# A nanobody at the helices and loops of a pentapeptide repeat protein

The target is a pentapeptide repeat-containing protein from the Parcubacteria group, or possibly one domain of it: MNKKINSKNYKKRFLLSWQFKKCRLELCSFRKTKISSTKFIDCLIKETDFTDADLTDVNFRESDLEKSIFLNTNLSKAKFIGARNYLIDPNKNKITKARFSAPEALALLDFFDIIVE

The binder is a nanobody of 120 residues, which starts as: QVKLQQSGGGLVQPGGSLRLSCAASESISSPNVMGWYRQAPGNQRELVATITSRGNILYADSVKGRFTISRDNAKNTVYLQMNNLEPGDTAVYYCNLLDRISPYSQKSYWGQGTQVTVSS

Computed backbone of the complex, before any changes:
């Protein structure tokens, strides 16, 4: 089932347990919102702004996060298994116990000026 | 729009060697990650080896010491040298590129796949 959720309605959705499956969220803003524990399963989440949001325990399984912004975002325990196209700076977000999958997770190393032999 | 073209692979006896190549169709950004994954029938795709543009290399435990990943930045090409091949290495091998396309986004590209068969 495919659903589109536009940015105009996000303020009415302070729901802690919503589940979205195969939905499209494009050009949305969740700035400074609390949407912890929300599930976005196999969704298209493009160009969506999560700056300053509480995404604790959010599940992005299998979702496409192209050009979505994570800045000062609480992603503790968030799940990115099978998620793609995200770019998350671990120095600018809280990712404690977050789950990632390869290959996308390997980009996390590039935020640290380190050499691995 | 980056396209990944794979070459190499084929049938080889146990203990043999093969070399896989994967070339990007156009210049790719830095930083980026290139790598190899494989999928046997009925199994999930699994990581084999990756190499970042900064030179960080990671191997799956099952191939460490037998496989060597390398890259040629002038040709936008990643290679996988596979030595001492075992029947358990039989799979379709896929090249992957994680290319940073903006300060906030990266894009994953996959090659078409190359069959590697290790059989006597």
């Amino acid at each position: 089932m495919n659903k589109k959720i536009n940015s105009k309605n996000y303020k009415k959705r302070f729901l802690l347990s919503w589940q979205f499956k195969k939905c499209r969220l494009e050009l949305c803003s969740f700035r400074k919102t609390k949407i912890s524990s929300t599930k976005f399963i196999d969704c298209l989440i493009k160009e969506t702004d999560f700056t300053d949001a509480d995404l604790t325990d959010v599940n992005f399984r299998e979702s496409d996060l192209e050009k979505s912004i994570f800045l000062n975002t609480n992603l503790s325990k968030a799940k990115f298994i099978g998620a793609r196209n995200y770019l998350i700076d671990p120095n600018k977000n809280k990712i404690t116990k977050a789950r990632f999958s390869a290959p996308e997770a390997l980009a996390l190393l590039d935020f640290f000026d380190i050499i691995v032999e | 729009q980056v396209k990944l073209q794979q070459s190499g692979g084929g049938l080889v006896q146990p203990g043999g060697s093969l070399r896989l190549s994967c070339a990007a169709s156009e210049s790719i950004s830095s930083p980026n990650v290139m790598g190899w994954y494989r999928q046997a029938p009925g199994n999930q795709r699994e990581l084999v080896a990756t190499i970042t543009s900064r030179g960080n290399i990671l191997y799956a435990d099952s191939v460490k010491g037998r496989f060597t990943i390398s890259r040629d930045n002038a040709k936008n090409t990643v290679y996988l040298q596979m030595n001492n091949l075992e029947p358990g290495d039989t799979a379709v091998y896929y090249c992957n590129l994680l290319d940073r396309i903006s300060p906030y986004s990266q894009k994953s590209y996959w090659g078409q796949g190359t069959q590697v068969t290790v059989s006597s």

Residues are numbered sequentially along each chain, without an antibody numbering scheme. The site has a helical part, including target P103, E104, L106 and D110, which meets the nanobody's three binding loops (CDR1, CDR2 and CDR3) and some of its framework. CDR3 also reaches target loops carrying E66, K67, I69 and N85 to L87, while CDR2 reaches target V116.

Every effect on binding described here, like every structure, comes from computation rather than experiment. Each trial mutates the best design so far, called the parent, and is compared with it.

## CDR3 along the target's loops and helical surface

Trial 1 makes R100S in CDR3, and the design ranks better. The arginine rests against target L87, which the small serine only grazes. Elsewhere, binder V33 gains contact with target A107, and binder T52 and the backbone of S53 form hydrogen bonds to target D110. Binder P31 loses its contact with target D110, and binder Y37 and N96 lose theirs with target P103. Removing the long side chain may let the nanobody settle differently, so the benefit could arise away from the mutation. R100S is carried forward.

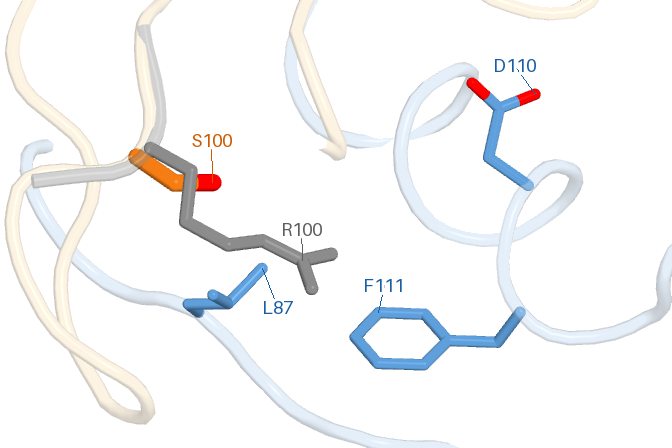
R100S beside target L87, D110 and F111, with the old side chain in gray, the new one in orange and target residues in blue. In every panel, a dashed line is a polar contact in that particular model; a bond that most other predictions lack is treated as absent in the text.

With S102N in CDR3, trial 2 sees predicted affinity fall sharply. The parent's serine lies at the edge of contact with target K67 and L87, and the variant cannot be placed reliably on the target. The larger amide may not fit between these loops, although without a dependable structure that remains an inference.

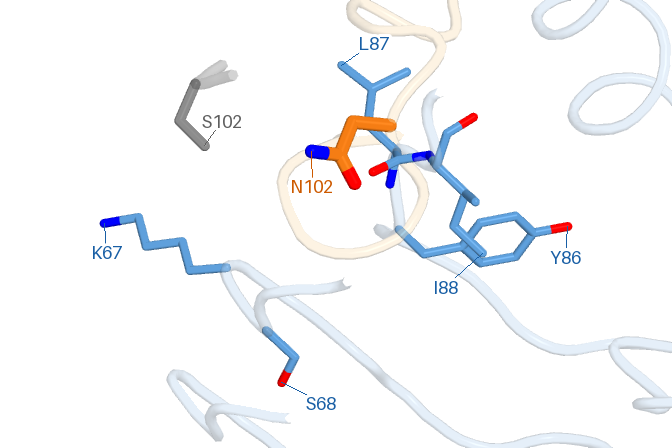
S102N overlaid on the parent's pose, near target K67, S68, Y86 and L87.

Trial 3, L98F in CDR3, ranks far worse. The leucine sits against target P103 and E104, whereas the phenylalanine variant has no trustworthy binding position. Both side chains are hydrophobic, which suggests that shape matters here and that a rigid ring is a poor substitute for leucine.

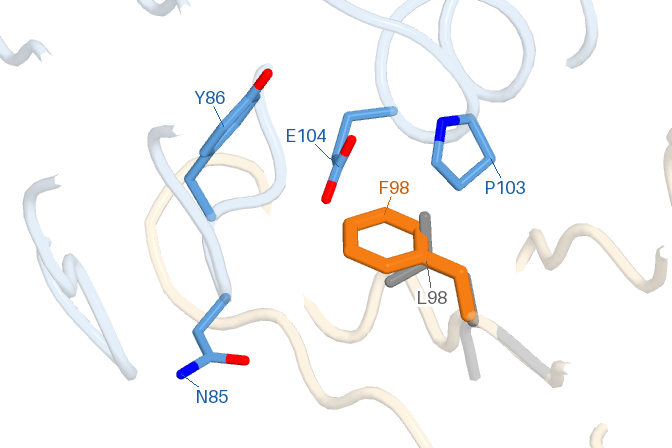
L98F superimposed on the parent's pose, with target N85, Y86, P103 and E104.

The CDR3 mutation S108T, trial 4, is expected to reduce affinity. In the parent this serine only brushes target N85, and with threonine the arrangement of the complex becomes uncertain. So light a contact does not explain the loss.

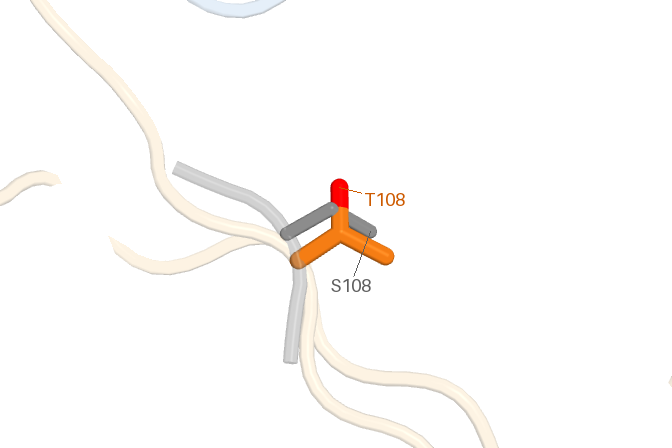
S108T, with no target residue near enough to be drawn.

## CDR2 and CDR3 across the site

In trial 5, T52V in CDR2 makes predicted affinity fall steeply. The threonine lies against target L106 and D110 and hydrogen-bonds to the latter. Valine has nearly the same shape but carries a methyl in place of the hydroxyl, and it yields no reliable complex. The likely lesson is that the target's carboxylate needs a polar partner here.

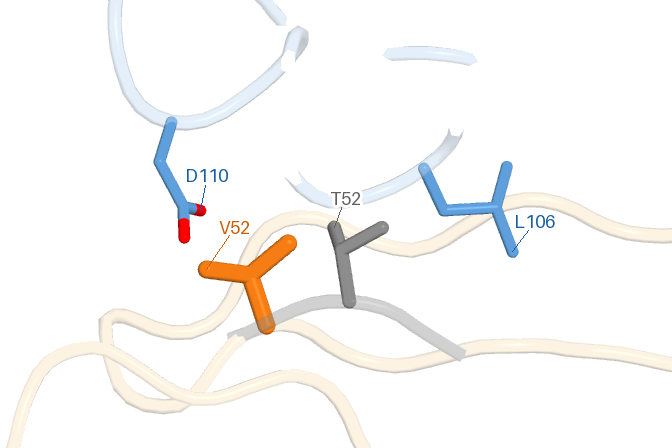
T52V next to target L106 and D110.

Trial 6 introduces I101N in CDR3 and ranks far worse. The isoleucine leans on target E66, while the asparagine variant's placement is unresolved. Even a charged residue such as glutamate has a hydrocarbon stretch, which isoleucine may cover well. It may also help CDR3 hold its shape.

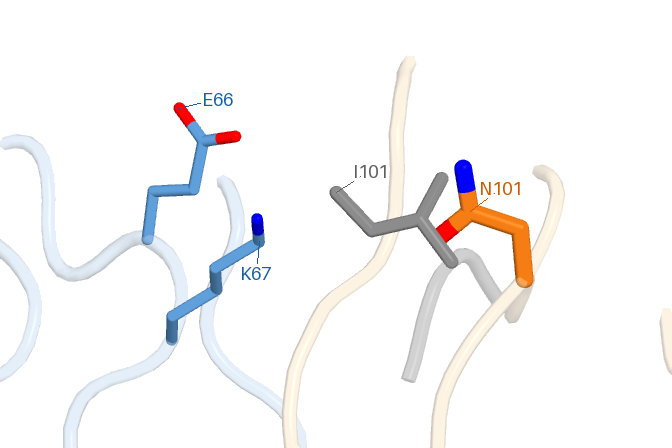
I101N beside target E66 and K67.

S100L, the CDR3 mutation of trial 7, is expected to reduce affinity greatly. Serine makes only glancing contact with target L87. Leucine might seem a natural partner for that residue, yet no dependable complex emerges. Size alone cannot be the reason, since the starting design accommodates arginine, so perhaps a branched, nonpolar side chain disturbs the loop.

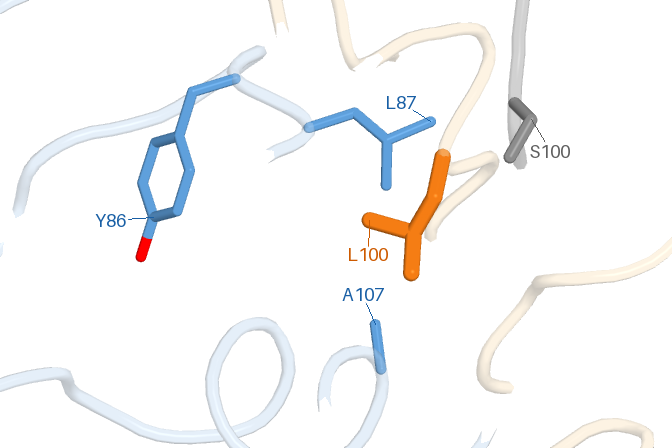
S100L laid over the parent's pose, near target Y86, L87 and A107.

Trial 8 places G55E in CDR2, and predicted affinity is essentially unchanged. Glycine has no persistent target contact, and glutamate just reaches target V116. The position appears peripheral enough to accept a side chain without profiting from it. The parent keeps its glycine.

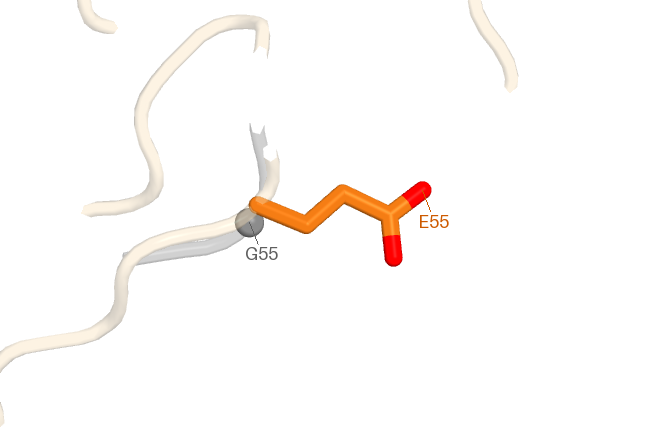
G55E, with no target residue close enough to appear.

Trial 9 combines T50W in CDR2 with L98Y in CDR3, and the pair ranks far worse. In the parent, binder T50 contacts target L106 and binder L98 contacts target P103 and E104. The variant cannot be positioned with confidence. Two large rings may crowd the helical surface, but this trial cannot divide the blame between them.

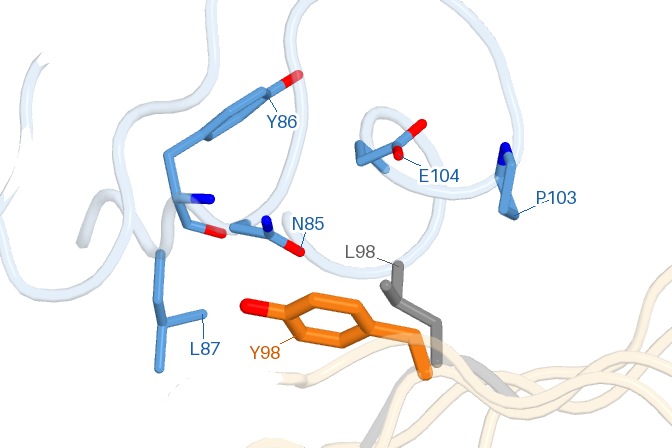
L98Y overlaid on the parent's pose, among target N85, Y86, L87, P103 and E104.

Predicted affinity falls a long way with T50K in CDR2, trial 10. The threonine's contact with target L106 gives way to an uncertain complex. Burying lysine's charge beside a hydrophobic residue would be costly, which is a plausible cause. The parent still carries only R100S.

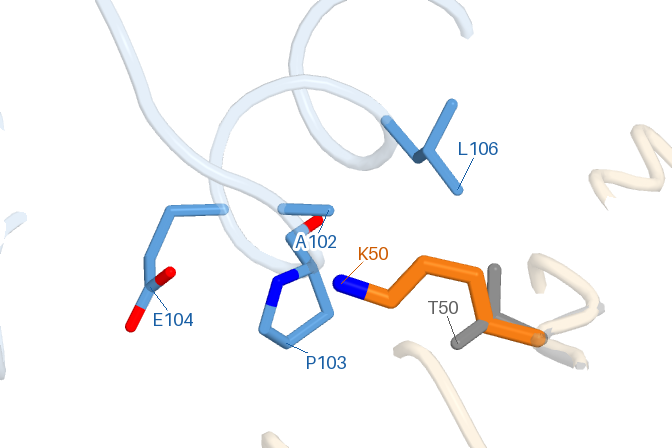
T50K set onto the parent's pose, by target A102, P103, E104 and L106.

## Around target L87, P103 and L106

Trial 11 makes Q106L in CDR3, which is expected to enhance affinity. The glutamine contacts target L87 and shares a backbone-to-backbone hydrogen bond with target N85. Leucine keeps both interactions and also fits against target N85 and E104. Meanwhile binder P31 gains contact with target A107 and D110, and binder N56 loses a hydrogen bond to target D110. A nonpolar side chain seems to fill the space between loop and helix more effectively. Q106L joins the parent.

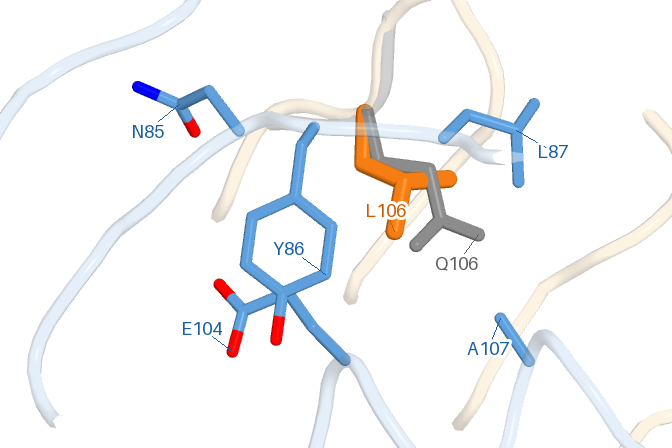
Q106L among target N85, Y86, L87, E104 and A107.

With T50I in CDR2, trial 12, predicted affinity rises. In this parent the threonine only skims target L106, whereas isoleucine settles against both that residue and target P103. Set beside the lysine result and the pair containing tryptophan, this suggests a hydrophobic patch suited to a medium-sized aliphatic side chain. T50I is kept.

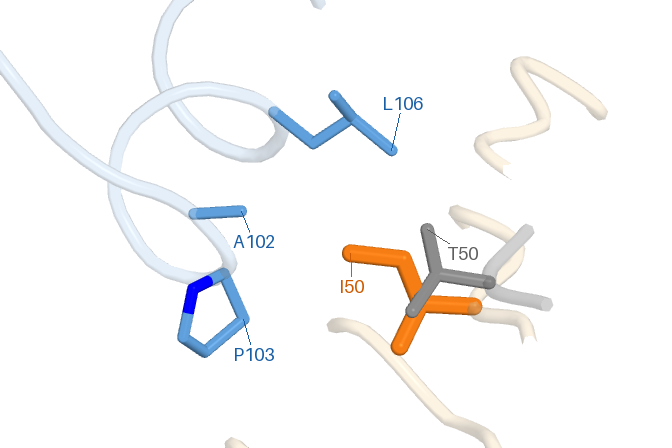
T50I facing target A102, P103 and L106.

## The target's acidic residues and their neighbours

Trial 13 pairs T52L in CDR2 with I101L in CDR3 and ranks far worse. The parent's T52 touches target L106 and hydrogen-bonds to target D110, while its I101 now only brushes target E66 and K67. The variant has no reliable placement. Loss of the hydroxyl would be consistent with T52V, but neither mutation is tested alone.

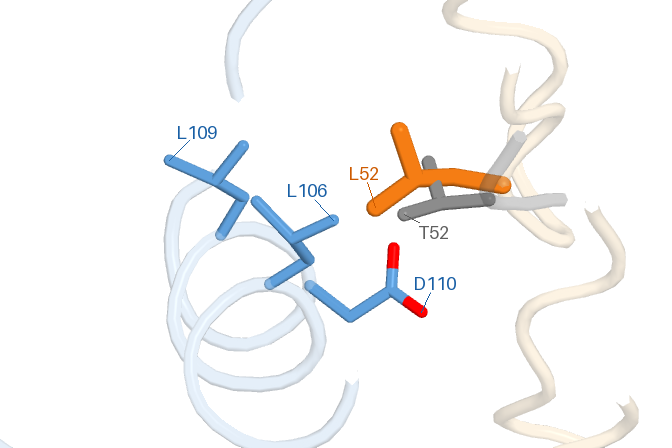
T52L near target L106, L109 and D110.

In trial 14, I101R in CDR3 is expected to reduce affinity severely. Isoleucine's light contacts with target E66 and K67 give way to an unresolved complex. Arginine could in principle pair with the glutamate, but it could also be repelled by the lysine. Since asparagine does badly too, isoleucine's shape and nonpolar character may matter more than its sparse contacts imply.

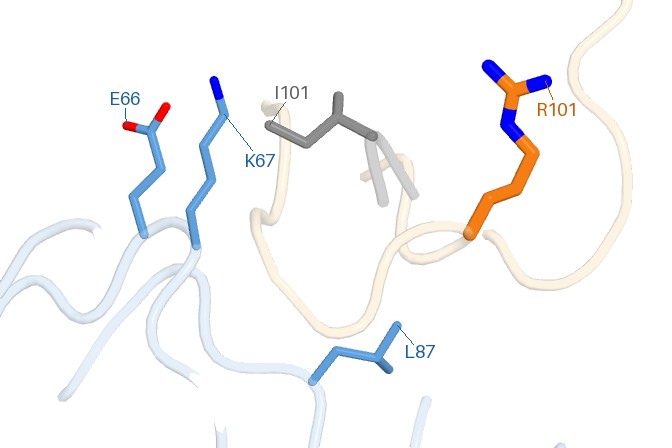
I101R superimposed on the parent's pose, with target E66, K67 and L87.

Trial 15 brings L98E to CDR3, and predicted affinity falls sharply. Leucine covers target P103 and E104, and the glutamate variant finds no convincing position. It probably suffers both from losing hydrophobic contact and from putting a negative charge beside target E104.

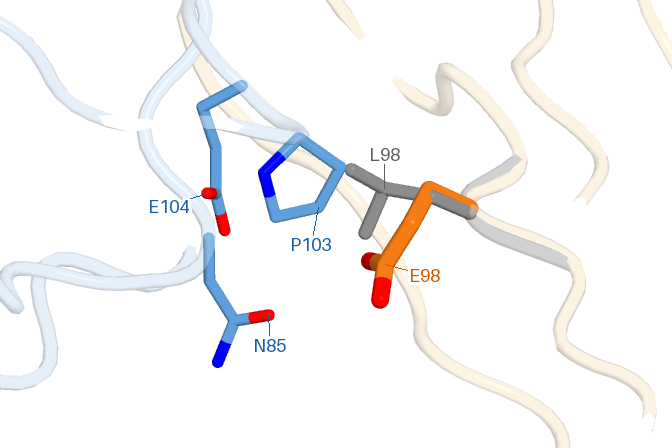
L98E laid over the parent's pose, near target N85, P103 and E104.

Y104F in CDR3, trial 16, ranks about level with the parent. Both rings lie against target I69, and both residues share a backbone-to-backbone hydrogen bond with target L87. Phenylalanine also reaches target L71, and binder N56 regains its hydrogen bond to target D110, without a clear net benefit. The tyrosine hydroxyl appears dispensable, but the mutation is not adopted.

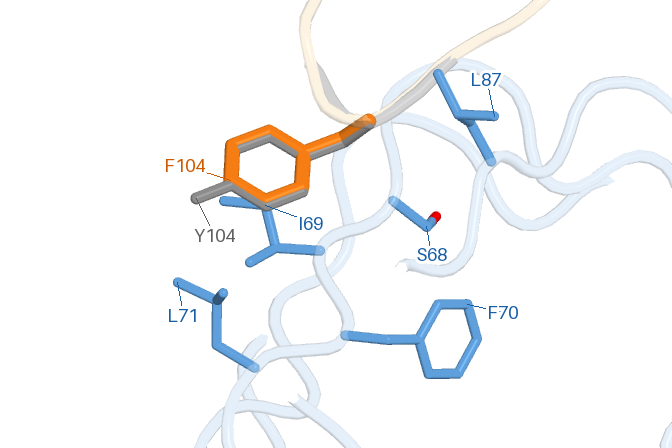
Y104F beside target I69, F70, L71 and L87.

Trial 17 makes T52S and R54L together in CDR2, and the design ranks better. Serine retains threonine's contact with target L106 and its hydrogen bond to target D110. The parent's R54 forms a salt bridge with target D113 and a hydrogen bond to the backbone of target D110. Leucine gives up the salt bridge, rests against both aspartates and uses its own backbone to hydrogen-bond to target D110.

Nearby, binder N56 recovers its hydrogen bond to target D110 but loses contact with target L109. Binder P31 and L58 also lose contact with target D110 and L106, respectively. CDR2 may be seating its polar groups more favorably around target D110, though the gain cannot be assigned to either mutation. Both are carried forward.

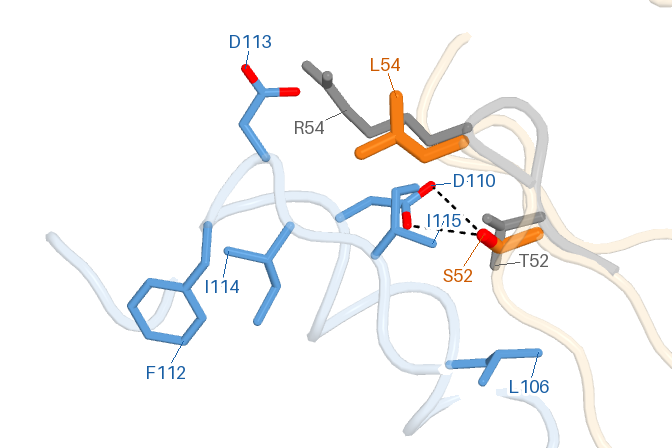
T52S and R54L with target L106, D110, D113, I114 and I115.

## The whole interface

The best design carries T50I, T52S, R54L, R100S and Q106L. It ranks far better than the start, and its interface is predicted with confidence.

Its sequence is: QVKLQQSGGGLVQPGGSLRLSCAASESISSPNVMGWYRQAPGNQRELVAIISSLGNILYADSVKGRFTISRDNAKNTVYLQMNNLEPGDTAVYYCNLLDSISPYSLKSYWGQGTQVTVSS

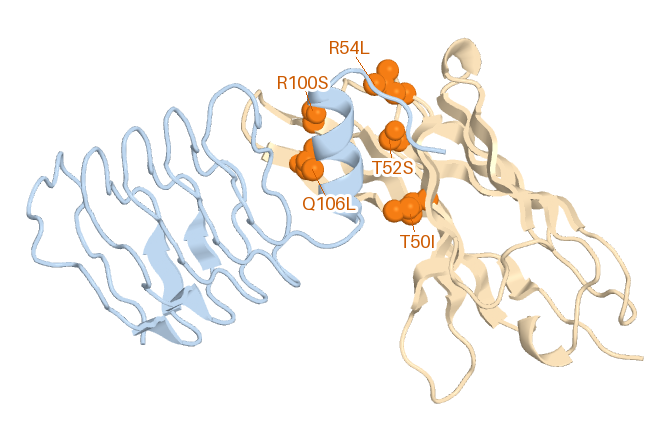
The final complex, with the target in pale blue, the binder in pale orange and side chains that differ from the start as orange spheres.

On the target's helical surface, the predictions favor medium-sized aliphatic side chains: isoleucine at binder position 50 against target P103 and L106, leucine at binder 98 against target P103 and E104, and leucine at binder 106 between target L87 and E104. Around target D110 they favor hydrogen-bond donors, notably a small hydroxyl-bearing residue at binder 52, supported by binder S53 and N56. Leucine suits binder 54, at least alongside S52, so a salt bridge to target D113 appears unnecessary.

Along the target's loops, the predictions favor serine at binder positions 100, 102 and 108, isoleucine at 101, and either tyrosine or phenylalanine at 104, with binder residues 104 to 106 hydrogen-bonding to the target's backbone. They argue against lysine at binder 50, an aromatic or acidic residue at 98, asparagine or arginine at 101, enlarging those CDR3 serines, and removing the hydroxyl at 52.